# Shaping a minibinder for a DUF4292 protein

The target is a DUF4292 domain-containing protein from Flavobacteriia.

Target sequence: MKAYKRSLFKANTLSARLNTTVAVEGKEQSMTVKLRMKKDEVIWMSAQYMGLSVAKMMITPGNIKFYDKLNGSFYDGDFEFLKHKLGVDLSFDHLQYLLLGQAFNGFKETNYDTHMENNQLVVTYDPYIDGLFLLFSLDTEVLKLSKVETYDDHKGLLVNYVDYQNIDKEYIPLSVEAKFTEDHEVHAQLKMVYSNVRLNETLSFPFKIPEGYTPLNF

Starting binder sequence: MKIFDLLRDLIDEAKRLRESDDPDSPPEPVTKVGLIAFYLFAGPVAFVDPPDSEDGLPEDIIEELDRRR

Predicted complex (target, then binder):
Amino acid sequence: MKAYKRSLFKANTLSARLNTTVAVEGKEQSMTVKLRMKKDEVIWMSAQYMGLSVAKMMITPGNIKFYDKLNGSFYDGDFEFLKHKLGVDLSFDHLQYLLLGQAFNGFKETNYDTHMENNQLVVTYDPYIDGLFLLFSLDTEVLKLSKVETYDDHKGLLVNYVDYQNIDKEYIPLSVEAKFTEDHEVHAQLKMVYSNVRLNETLSFPFKIPEGYTPLNF
Amino acid sequence: MKIFDLLRDLIDEAKRLRESDDPDSPPEPVTKVGLIAFYLFAGPVAFVDPPDSEDGLPEDIIEELDRRR
Repeated sequence: MKAYKRSLFKANTLSARLNTTVAVEGKEQSMTVKLRMKKDEVIWMSAQYMGLSVAKMMITPGNIKFYDKLNGSFYDGDFEFLKHKLGVDLSFDHLQYLLLGQAFNGFKETNYDTHMENNQLVVTYDPYIDGLFLLFSLDTEVLKLSKVETYDDHKGLLVNYVDYQNIDKEYIPLSVEAKFTEDHEVHAQLKMVYSNVRLNETLSFPFKIPEGYTPLNF
Repeated sequence: MKIFDLLRDLIDEAKRLRESDDPDSPPEPVTKVGLIAFYLFAGPVAFVDPPDSEDGLPEDIIEELDRRR
């Protein structure tokens, strides 16, 4: 079996704490996110601020639910909503693999080129797609994503998997940074640090939208 | 591209809310911050086809990774 195939996520469950900072035009907001995953079944997140849960999200292959305690709002719907409202065509598997740093087979019908940069195999689209350049790279020793980027002459989104940690013989992200750049200036950033990572423990995924919450309207 | 425009709109709205004259304005809503984080993290793959198997890569890329190990 190829080494890449052996590197695929094998655990049944994962739990972690994500120390998360979002900066918008230089102003930062930090919170801790509890992450719980059951492979191919559920992604569960609870955002914590000052030790209190302020939002919770539960994602399954066919459904997305979340609520926000600060605004008393909720969402319960499918991935088609994401496509129509958010302009992105993502699935449960995309989100699961991105959280795990696992590459995925999304380039089947598009020509691409490869080259090496240090210890990273860089994959670029050839041709130019929808007016944008798209690339990703894999670390050739960890066999996981190192970078995912899309850009044009003026704007770019870059996700950088800065480091990985080895937990029970599986590589799991340690630090992930993302940024939006326009005309060489950073306008928004995300930093996530994975801590307290545990694999294969029995987990619960408690989720109940509180009474009296109103549907979120984007 | 649509994801850039949507993210720009979210950033501009967040900036506008912080510059409000209302001193009692609440902190940035968790939903809006969460959407910005979502676009930053997942936006680059918004047009990538969903995985149809757990191996996740074309076979020729997998072979290239093996050659370079």

All structures and outcomes here are computed predictions, not measurements.

## The helices and the target's strands

Problem: In the starting binder, are Phe38 to Gly, Pro44 to Ile and Glu64 to Tyr together a gain-of-affinity change?

Solution: No, they reduce predicted affinity, so the starting design remains the current lead. Binder Phe38 rests on target Leu86, Val88 and Leu90, and glycine gives up that patch. Ile44 loses target Val159, while Tyr64 adds target Met116. Removing a hydrophobic ring and loosening its helix is a plausible cost, though no swap is isolated.

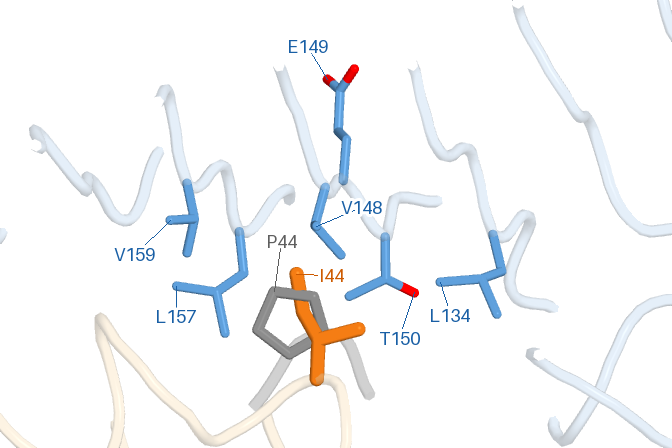
Binder Pro44 to Ile beside target Val148, Thr150 and Leu157, with the old side chain gray, the new one orange and target residues blue. Here and below, any dashes link polar atoms that lie close in one sampled model; a bond that most other predictions lack is treated as absent in the text.

Problem: Would Met1 to Gln, Ile11 to Thr and Val30 to Arg strengthen the binder's grip?

Solution: No, the predicted grip is far weaker, and the variant cannot be placed reliably. In the current lead, Met1 touches target Leu132, Ile11 lies against target Val24 and Phe180, and Val30 meets target Met31, Val54 and Leu70. These oily surfaces probably repay little of the cost of burying polar or charged groups.

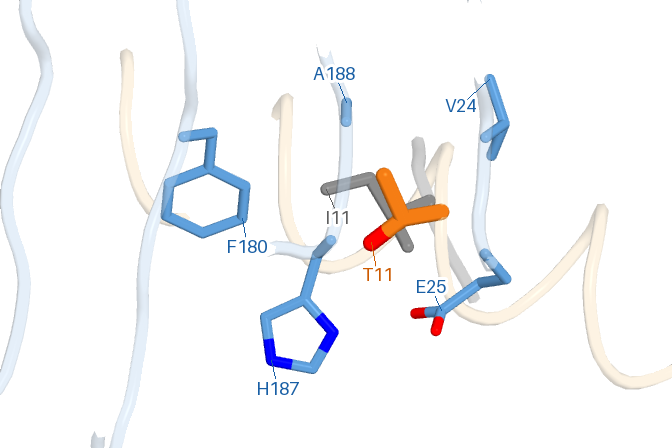
Binder Ile11 to Thr with target Val24, Phe180 and His187.

Problem: How do Arg8 to Asn, Glu28 to Arg and Leu40 to Val alter the way the binder recognises the target?

Solution: Predicted recognition worsens. Arg8, on the binder's first helix, forms salt bridges with target Glu25 and Glu182, whereas neutral Asn8 offers a hydrogen bond to Glu182 and contact with target Phe180. Val40 withdraws from target Phe180 and Leu190, and binder position 28 stays peripheral. The lost charge pairing may explain the decline.

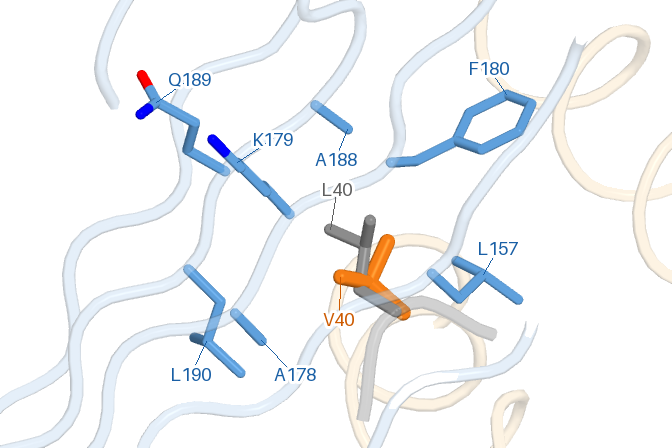
Binder Leu40 to Val with target Ala178, Lys179, Phe180 and Leu190.

## The long loop and its neighbouring helices

Problem: True or false: a binder with Met1 to Val, Arg18 to Ile and Asp49 to Ser would outperform the current lead.

Solution: False, it is predicted to underperform. Val1 leaves target Leu132, and Ile18 cannot make arginine's hydrogen bond to the backbone of target Val24. In the binder's long loop, position 49 loses backbone hydrogen bonds to target His94 and Gly106. Serine has the same backbone atoms, so the loop presumably sits differently.

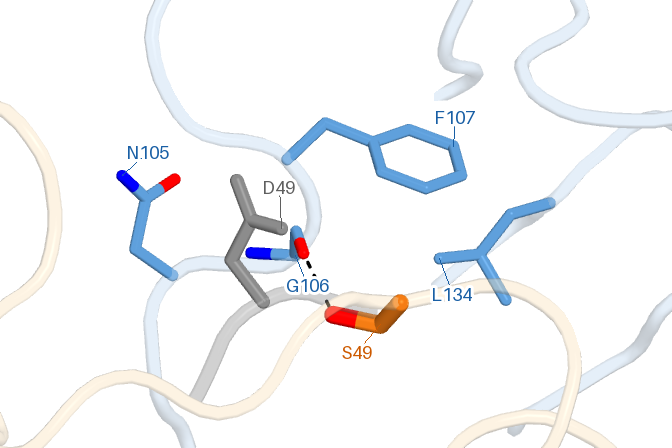
Binder Asp49 to Ser near target Asn105, Gly106 and Phe107, with the old binder laid onto the new pose.

Problem: Do Phe4 to Leu, Glu54 to Arg and Asp55 to Leu give the binder a gain in affinity?

Solution: No, computed affinity falls. The smaller Leu4 keeps target Leu132 and Phe180 but loses Thr150 and Leu157. Arg54 drops a backbone hydrogen bond to target Gln102, and uncharged Leu55 gives up target Tyr4 and the salt bridge with target Lys5. Thinner packing and a less tethered loop could both contribute.

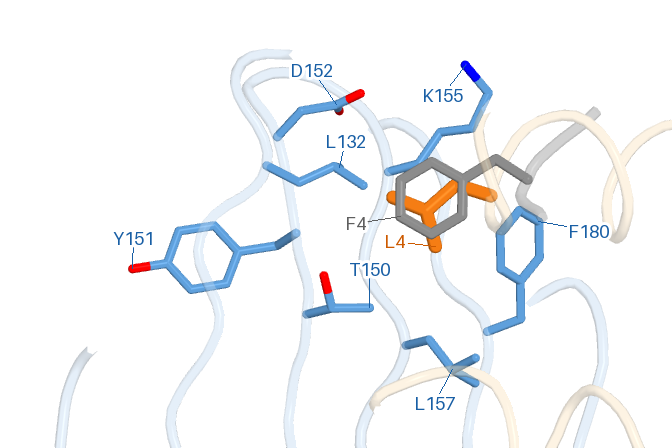
Binder Phe4 to Leu with target Leu132, Thr150, Leu157 and Phe180.

Problem: Would Leu7 to Phe, Tyr39 to Met and Asp49 to Lys tighten the binder's hold?

Solution: No, the modelled hold weakens. Phe7 meets target Leu157 and Phe180 just as leucine does. Met39 loses tyrosine's contacts with target Leu86 and Val88, and Lys49 keeps the backbone bond to target His94 but not to Gly106. Reversing the charge near target Lys108 may unsettle the loop.

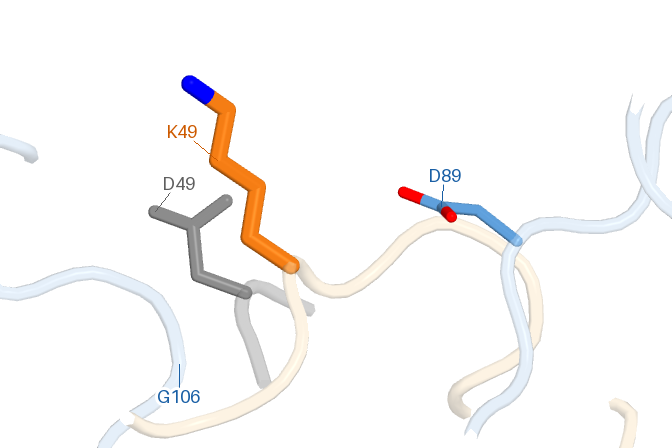
Binder Asp49 to Lys with target Asp89 and Gly106.

Problem: How do the binder swaps Pro44 to Met, Asp55 to Gln and Leu57 to Ile affect recognition?

Solution: Recognition is predicted to worsen. Met44 retains most of proline's neighbours but loses target Glu149. Neutral Gln55 forfeits the salt bridge to target Lys5, and Ile57, branched closer to the backbone, no longer reaches target Phe136. The loop may be sensitive to both charge and shape.

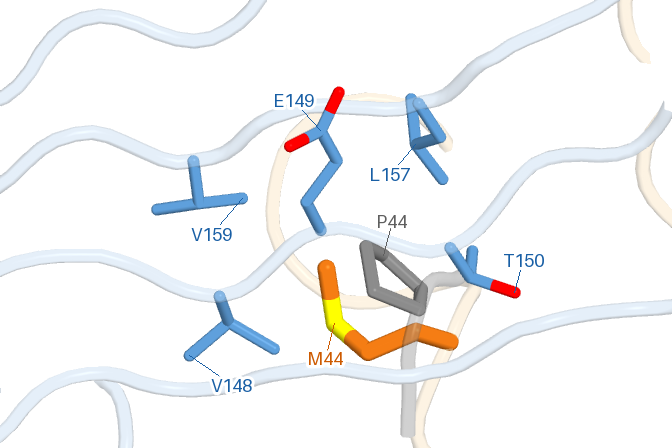
Binder Pro44 to Met with target Val148, Glu149, Leu157 and Val159.

Problem: True or false: with Glu28 to Pro, Pro51 to Leu and Asp66 to Asn, the binder would beat the current lead.

Solution: False, it is expected to bind less well. Binder Pro51 nestles among target Asp93, His94, Tyr97 and Phe104, while leucine finds no lasting partner. Pro28 remains marginal, and Asn66 adds a hydrogen bond to the backbone of target Tyr4. Losing the compact, rigid ring at position 51 looks the likeliest cause.

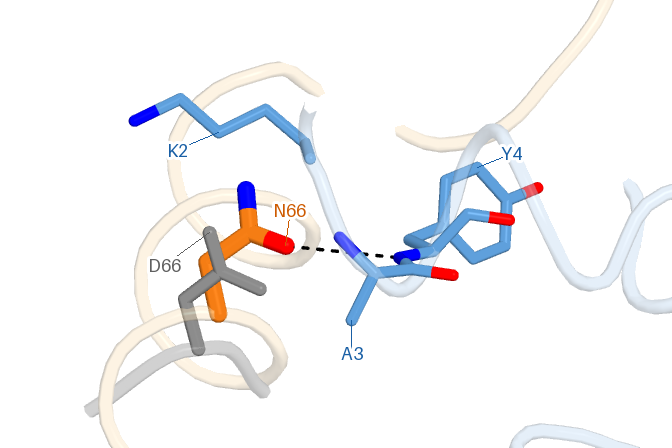
Binder Asp66 to Asn with target Lys2, Ala3 and Tyr4.

## Around target Leu86 and Phe180

Problem: Are Leu6 to Phe, Leu7 to Ile and Arg18 to Ala a gain-of-affinity combination for the binder?

Solution: No, predicted affinity is about unchanged, and the current lead stays. Phe6 adds target Leu86, while Ile7 keeps target Phe180 but loses Leu157. Ala18 gives up the hydrogen bond to target Val24. Either these contacts matter little, or gains, including a salt bridge from binder Glu63 to target Lys2, offset the losses.

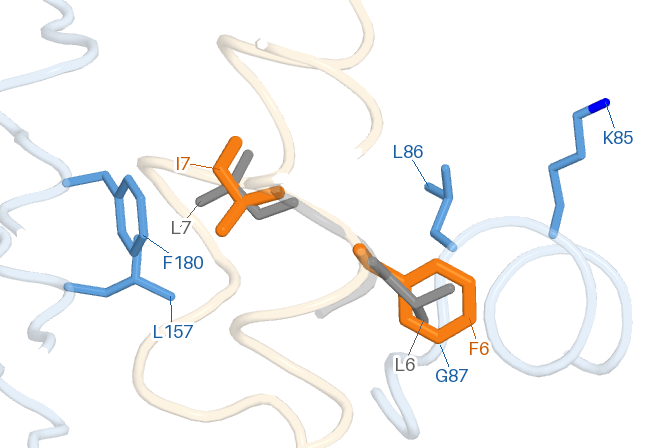
Binder Leu6 to Phe and Leu7 to Ile with target Leu86, Gly87, Leu157 and Phe180.

Problem: Would Tyr39 to Leu, Glu54 to Pro and Asp60 to Pro strengthen how the binder grips the target?

Solution: No, modelled binding stays roughly where it was, and the swaps are not kept. They remove hydrogen bonds to target Leu86, Gln102 and Tyr112, respectively. Meanwhile, binder Phe38 gains target Leu95, and binder Ala42 and Ala46 gain target Leu90. This hydrophobic contact may compensate, or those bonds may be dispensable.

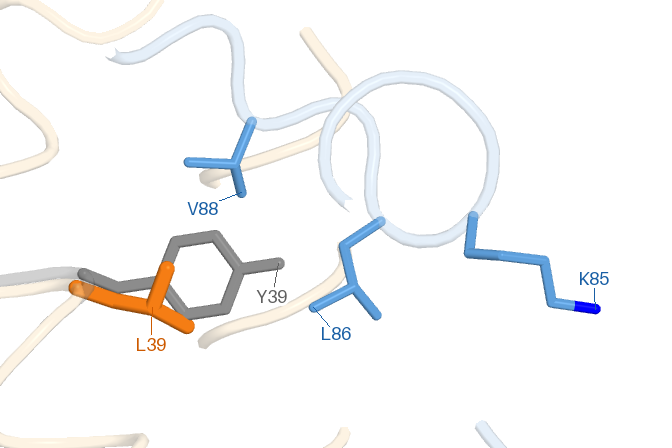
Binder Tyr39 to Leu with target Lys85, Leu86 and Val88.

Problem: How do Leu7 to Trp, Arg18 to Glu and Asp49 to Glu change the binder's recognition of the target?

Solution: Computed recognition worsens. Bulky Trp7 trades target Leu157 for Ala188, and nearby binder Ile11 loses target Glu25 and His187. Glu18 loses the bond to target Val24, while Glu49 here only grazes target His94 and Gly106. Tryptophan may nudge the first helix out of place, but the swaps' effects cannot be separated.

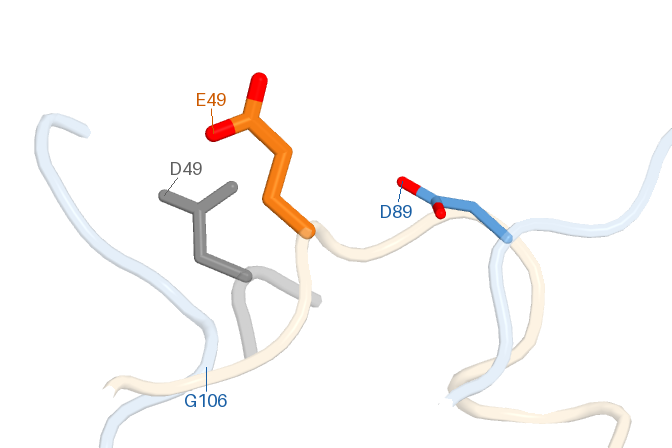
Binder Asp49 to Glu with target Asp89 and Gly106.

## The hydrophobic patches and their borders

Problem: True or false: a binder carrying Phe38 to Arg, Val45 to Ile and Ile61 to Gln would outperform the current lead.

Solution: False, it is predicted to fall far short, with no trustworthy bound arrangement. In the current lead, Phe38 covers target Leu86, Val88 and Leu90, Val45 meets target Leu98 and Phe104, and Ile61 meets target Tyr112 and Val123. Arginine and glutamine probably suit these largely nonpolar sites poorly, and Ile45 may add crowding.

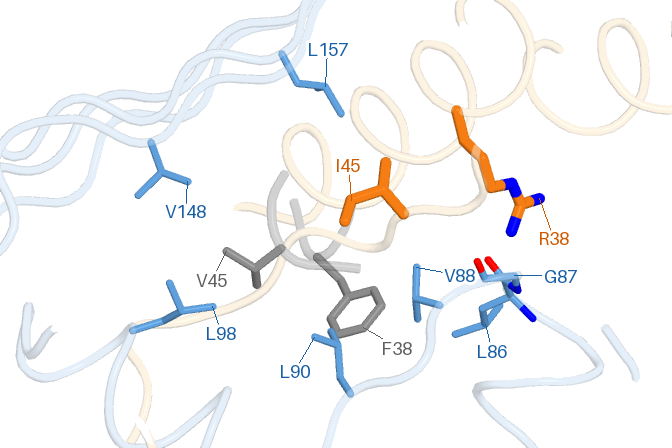
Binder Val45 to Ile and Phe38 to Arg near target Leu86, Val88, Leu90 and Leu98, with the variant laid onto the earlier design's pose.

Problem: Do Leu57 to Tyr, Leu65 to Phe and Asp66 to Leu raise the binder's affinity?

Solution: No, they lower predicted affinity. Tyr57 leaves the pocket of target Tyr4, Ala103, Phe104 and Phe136 for target Phe107, Lys108 and Glu109. Phe65 loses target Tyr4, Leu138 and Leu143, while Leu66 trades target Lys2 and Ala3 for Leu143. The rearrangement suggests that larger rings fit these leucine sites badly.

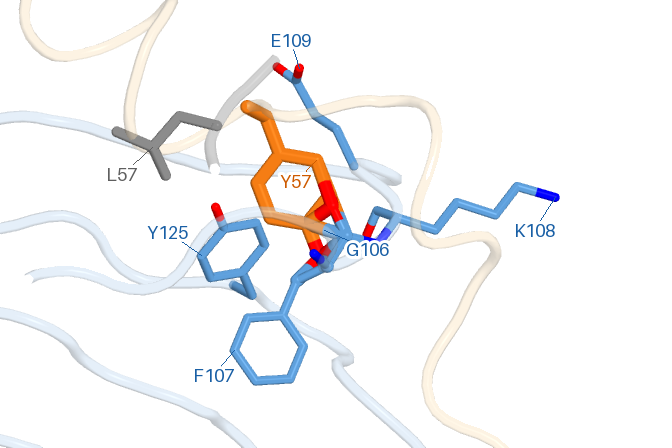
Binder Leu57 to Tyr near target Phe107, Lys108 and Glu109, with the old binder laid onto the new pose.

Problem: Would Pro27 to Gly, Leu40 to Thr and Val48 to Met give the binder a firmer grip?

Solution: Yes, predicted binding strengthens, and this variant becomes the current lead. The longer, flexible Met48 keeps target Phe104 and reaches Leu134, though it loses His94 and Phe107. Binder Phe38 also gains target Met57 and Leu95. Position 27 has no stable target contact before or after. Thr40 retreats to target Ala178 and Lys179, as Val40 does in a losing variant, so that shift alone does not explain the gain. Methionine's hydrophobic reach is a plausible, unproven contributor.

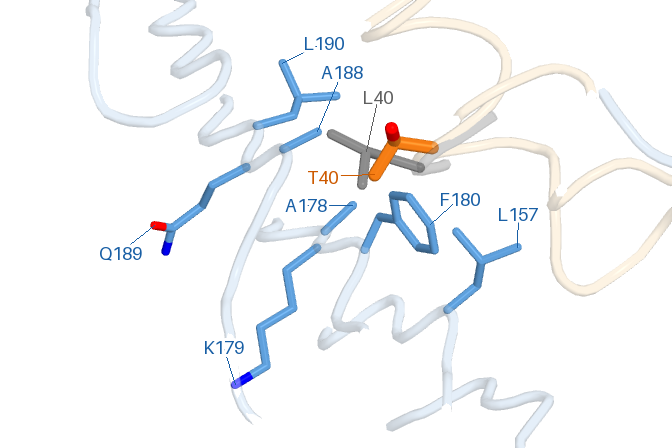
Binder Leu40 to Thr with target Ala178, Lys179, Phe180 and Leu190.

Problem: How do Phe4 to Leu, Glu63 to Leu and Glu64 to Ala alter recognition by the binder?

Solution: Modelled recognition worsens. Leu4 keeps phenylalanine's partners and adds target Tyr151, Leu63 loses only a glancing contact with target Lys2, and Ala64 still meets target Leu121. These contacts do not explain the result. Both variants containing Leu4 fare worse, hinting that a ring fills this site better.

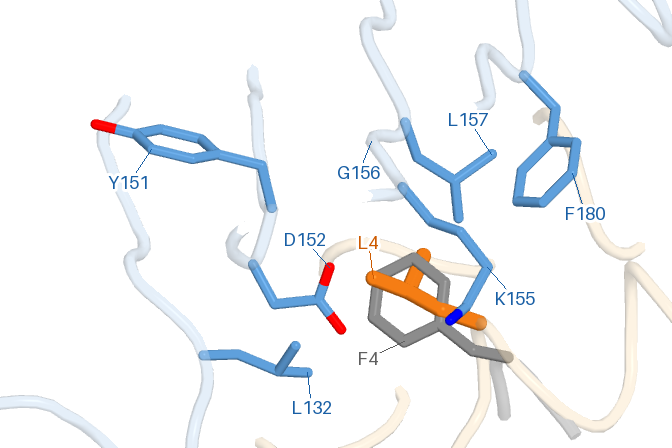
Binder Phe4 to Leu with target Leu132, Tyr151, Leu157 and Phe180.

Problem: True or false: the binder variant with Pro44 to Arg, Asp49 to Leu and Leu57 to Tyr would surpass the current lead.

Solution: False, it is predicted to do far worse, and no dependable pose emerges. Binder Pro44 faces target Val148, Leu157 and Val159, probably a poor home for a long, charged side chain. The other swaps put at risk Asp49's hydrogen bonds to target His94, Gly106 and Lys108, and Leu57's fit against target Tyr4 and Phe136.

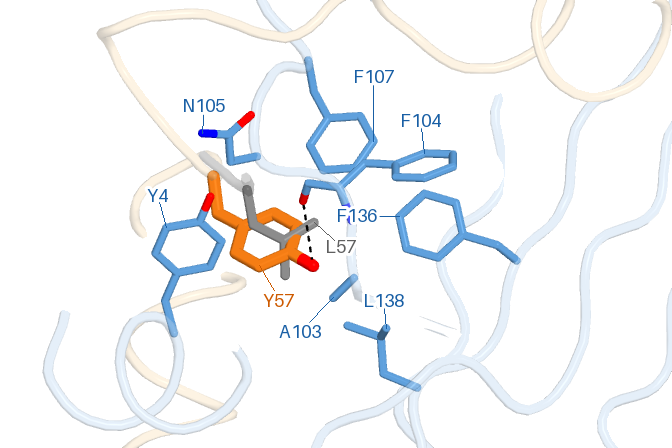
Binder Leu57 to Tyr with target Tyr4, Ala103, Phe104 and Phe136.

Problem: Are Val33 to Leu, Tyr39 to Leu and Asp49 to Glu a gain-of-affinity change for the binder?

Solution: Yes, predicted affinity improves, and this variant becomes the current lead. Leu33 shifts from target Val22 to Gln29, and Leu39 from target Val88 to Leu86. Glu49 loses the backbone bond to target Gly106 but keeps those with His94 and Lys108, adding hydrogen bonds to target Glu109 and Thr110. Its extra length may help it reach that loop. Yet Glu49 appears earlier in a losing variant and Leu39 in a tie, so any benefit probably depends on the accompanying residues.

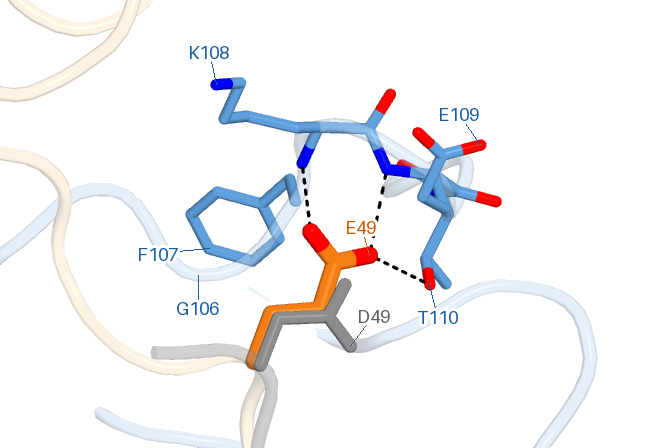
Binder Asp49 to Glu with target Phe107, Lys108, Glu109 and Thr110.

## The whole interface

The best predicted design carries Pro27 to Gly, Val33 to Leu, Tyr39 to Leu, Leu40 to Thr, Val48 to Met and Asp49 to Glu.

Final binder sequence: MKIFDLLRDLIDEAKRLRESDDPDSPGEPVTKLGLIAFLTFAGPVAFMEPPDSEDGLPEDIIEELDRRR

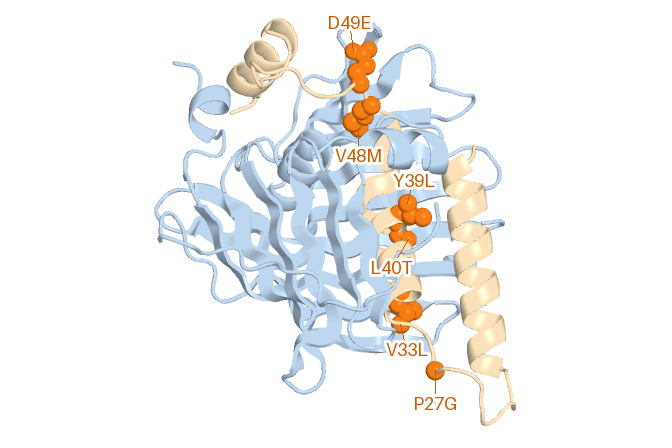
The final complex, with the target pale blue, the binder pale orange and side chains that differ from the start as orange spheres.

The predictions favor a hydrophobic second helix, with binder Phe38, Phe41, Pro44 and Val45 against the target's leucines and valines. On the first helix, they favor aromatic Phe4 and nonpolar Ile11 beside target Phe180, and positive Arg8 opposite target Glu182. Binder Leu57, Ile61 and Leu65 supply aliphatic packing around target Tyr4 and Tyr112.

In the binder's long loop, they favor methionine at 48 reaching target Leu134, an accompanying glutamate at 49 bonding to target Lys108 through Thr110, compact Pro51 and acidic Asp55. They disfavor arginine at binder positions 30, 38 and 44, glycine at 38, polar residues at 11 and 61, and aromatic rings at 57 and 65. Because the swaps always come in groups, each single-position preference remains an inference.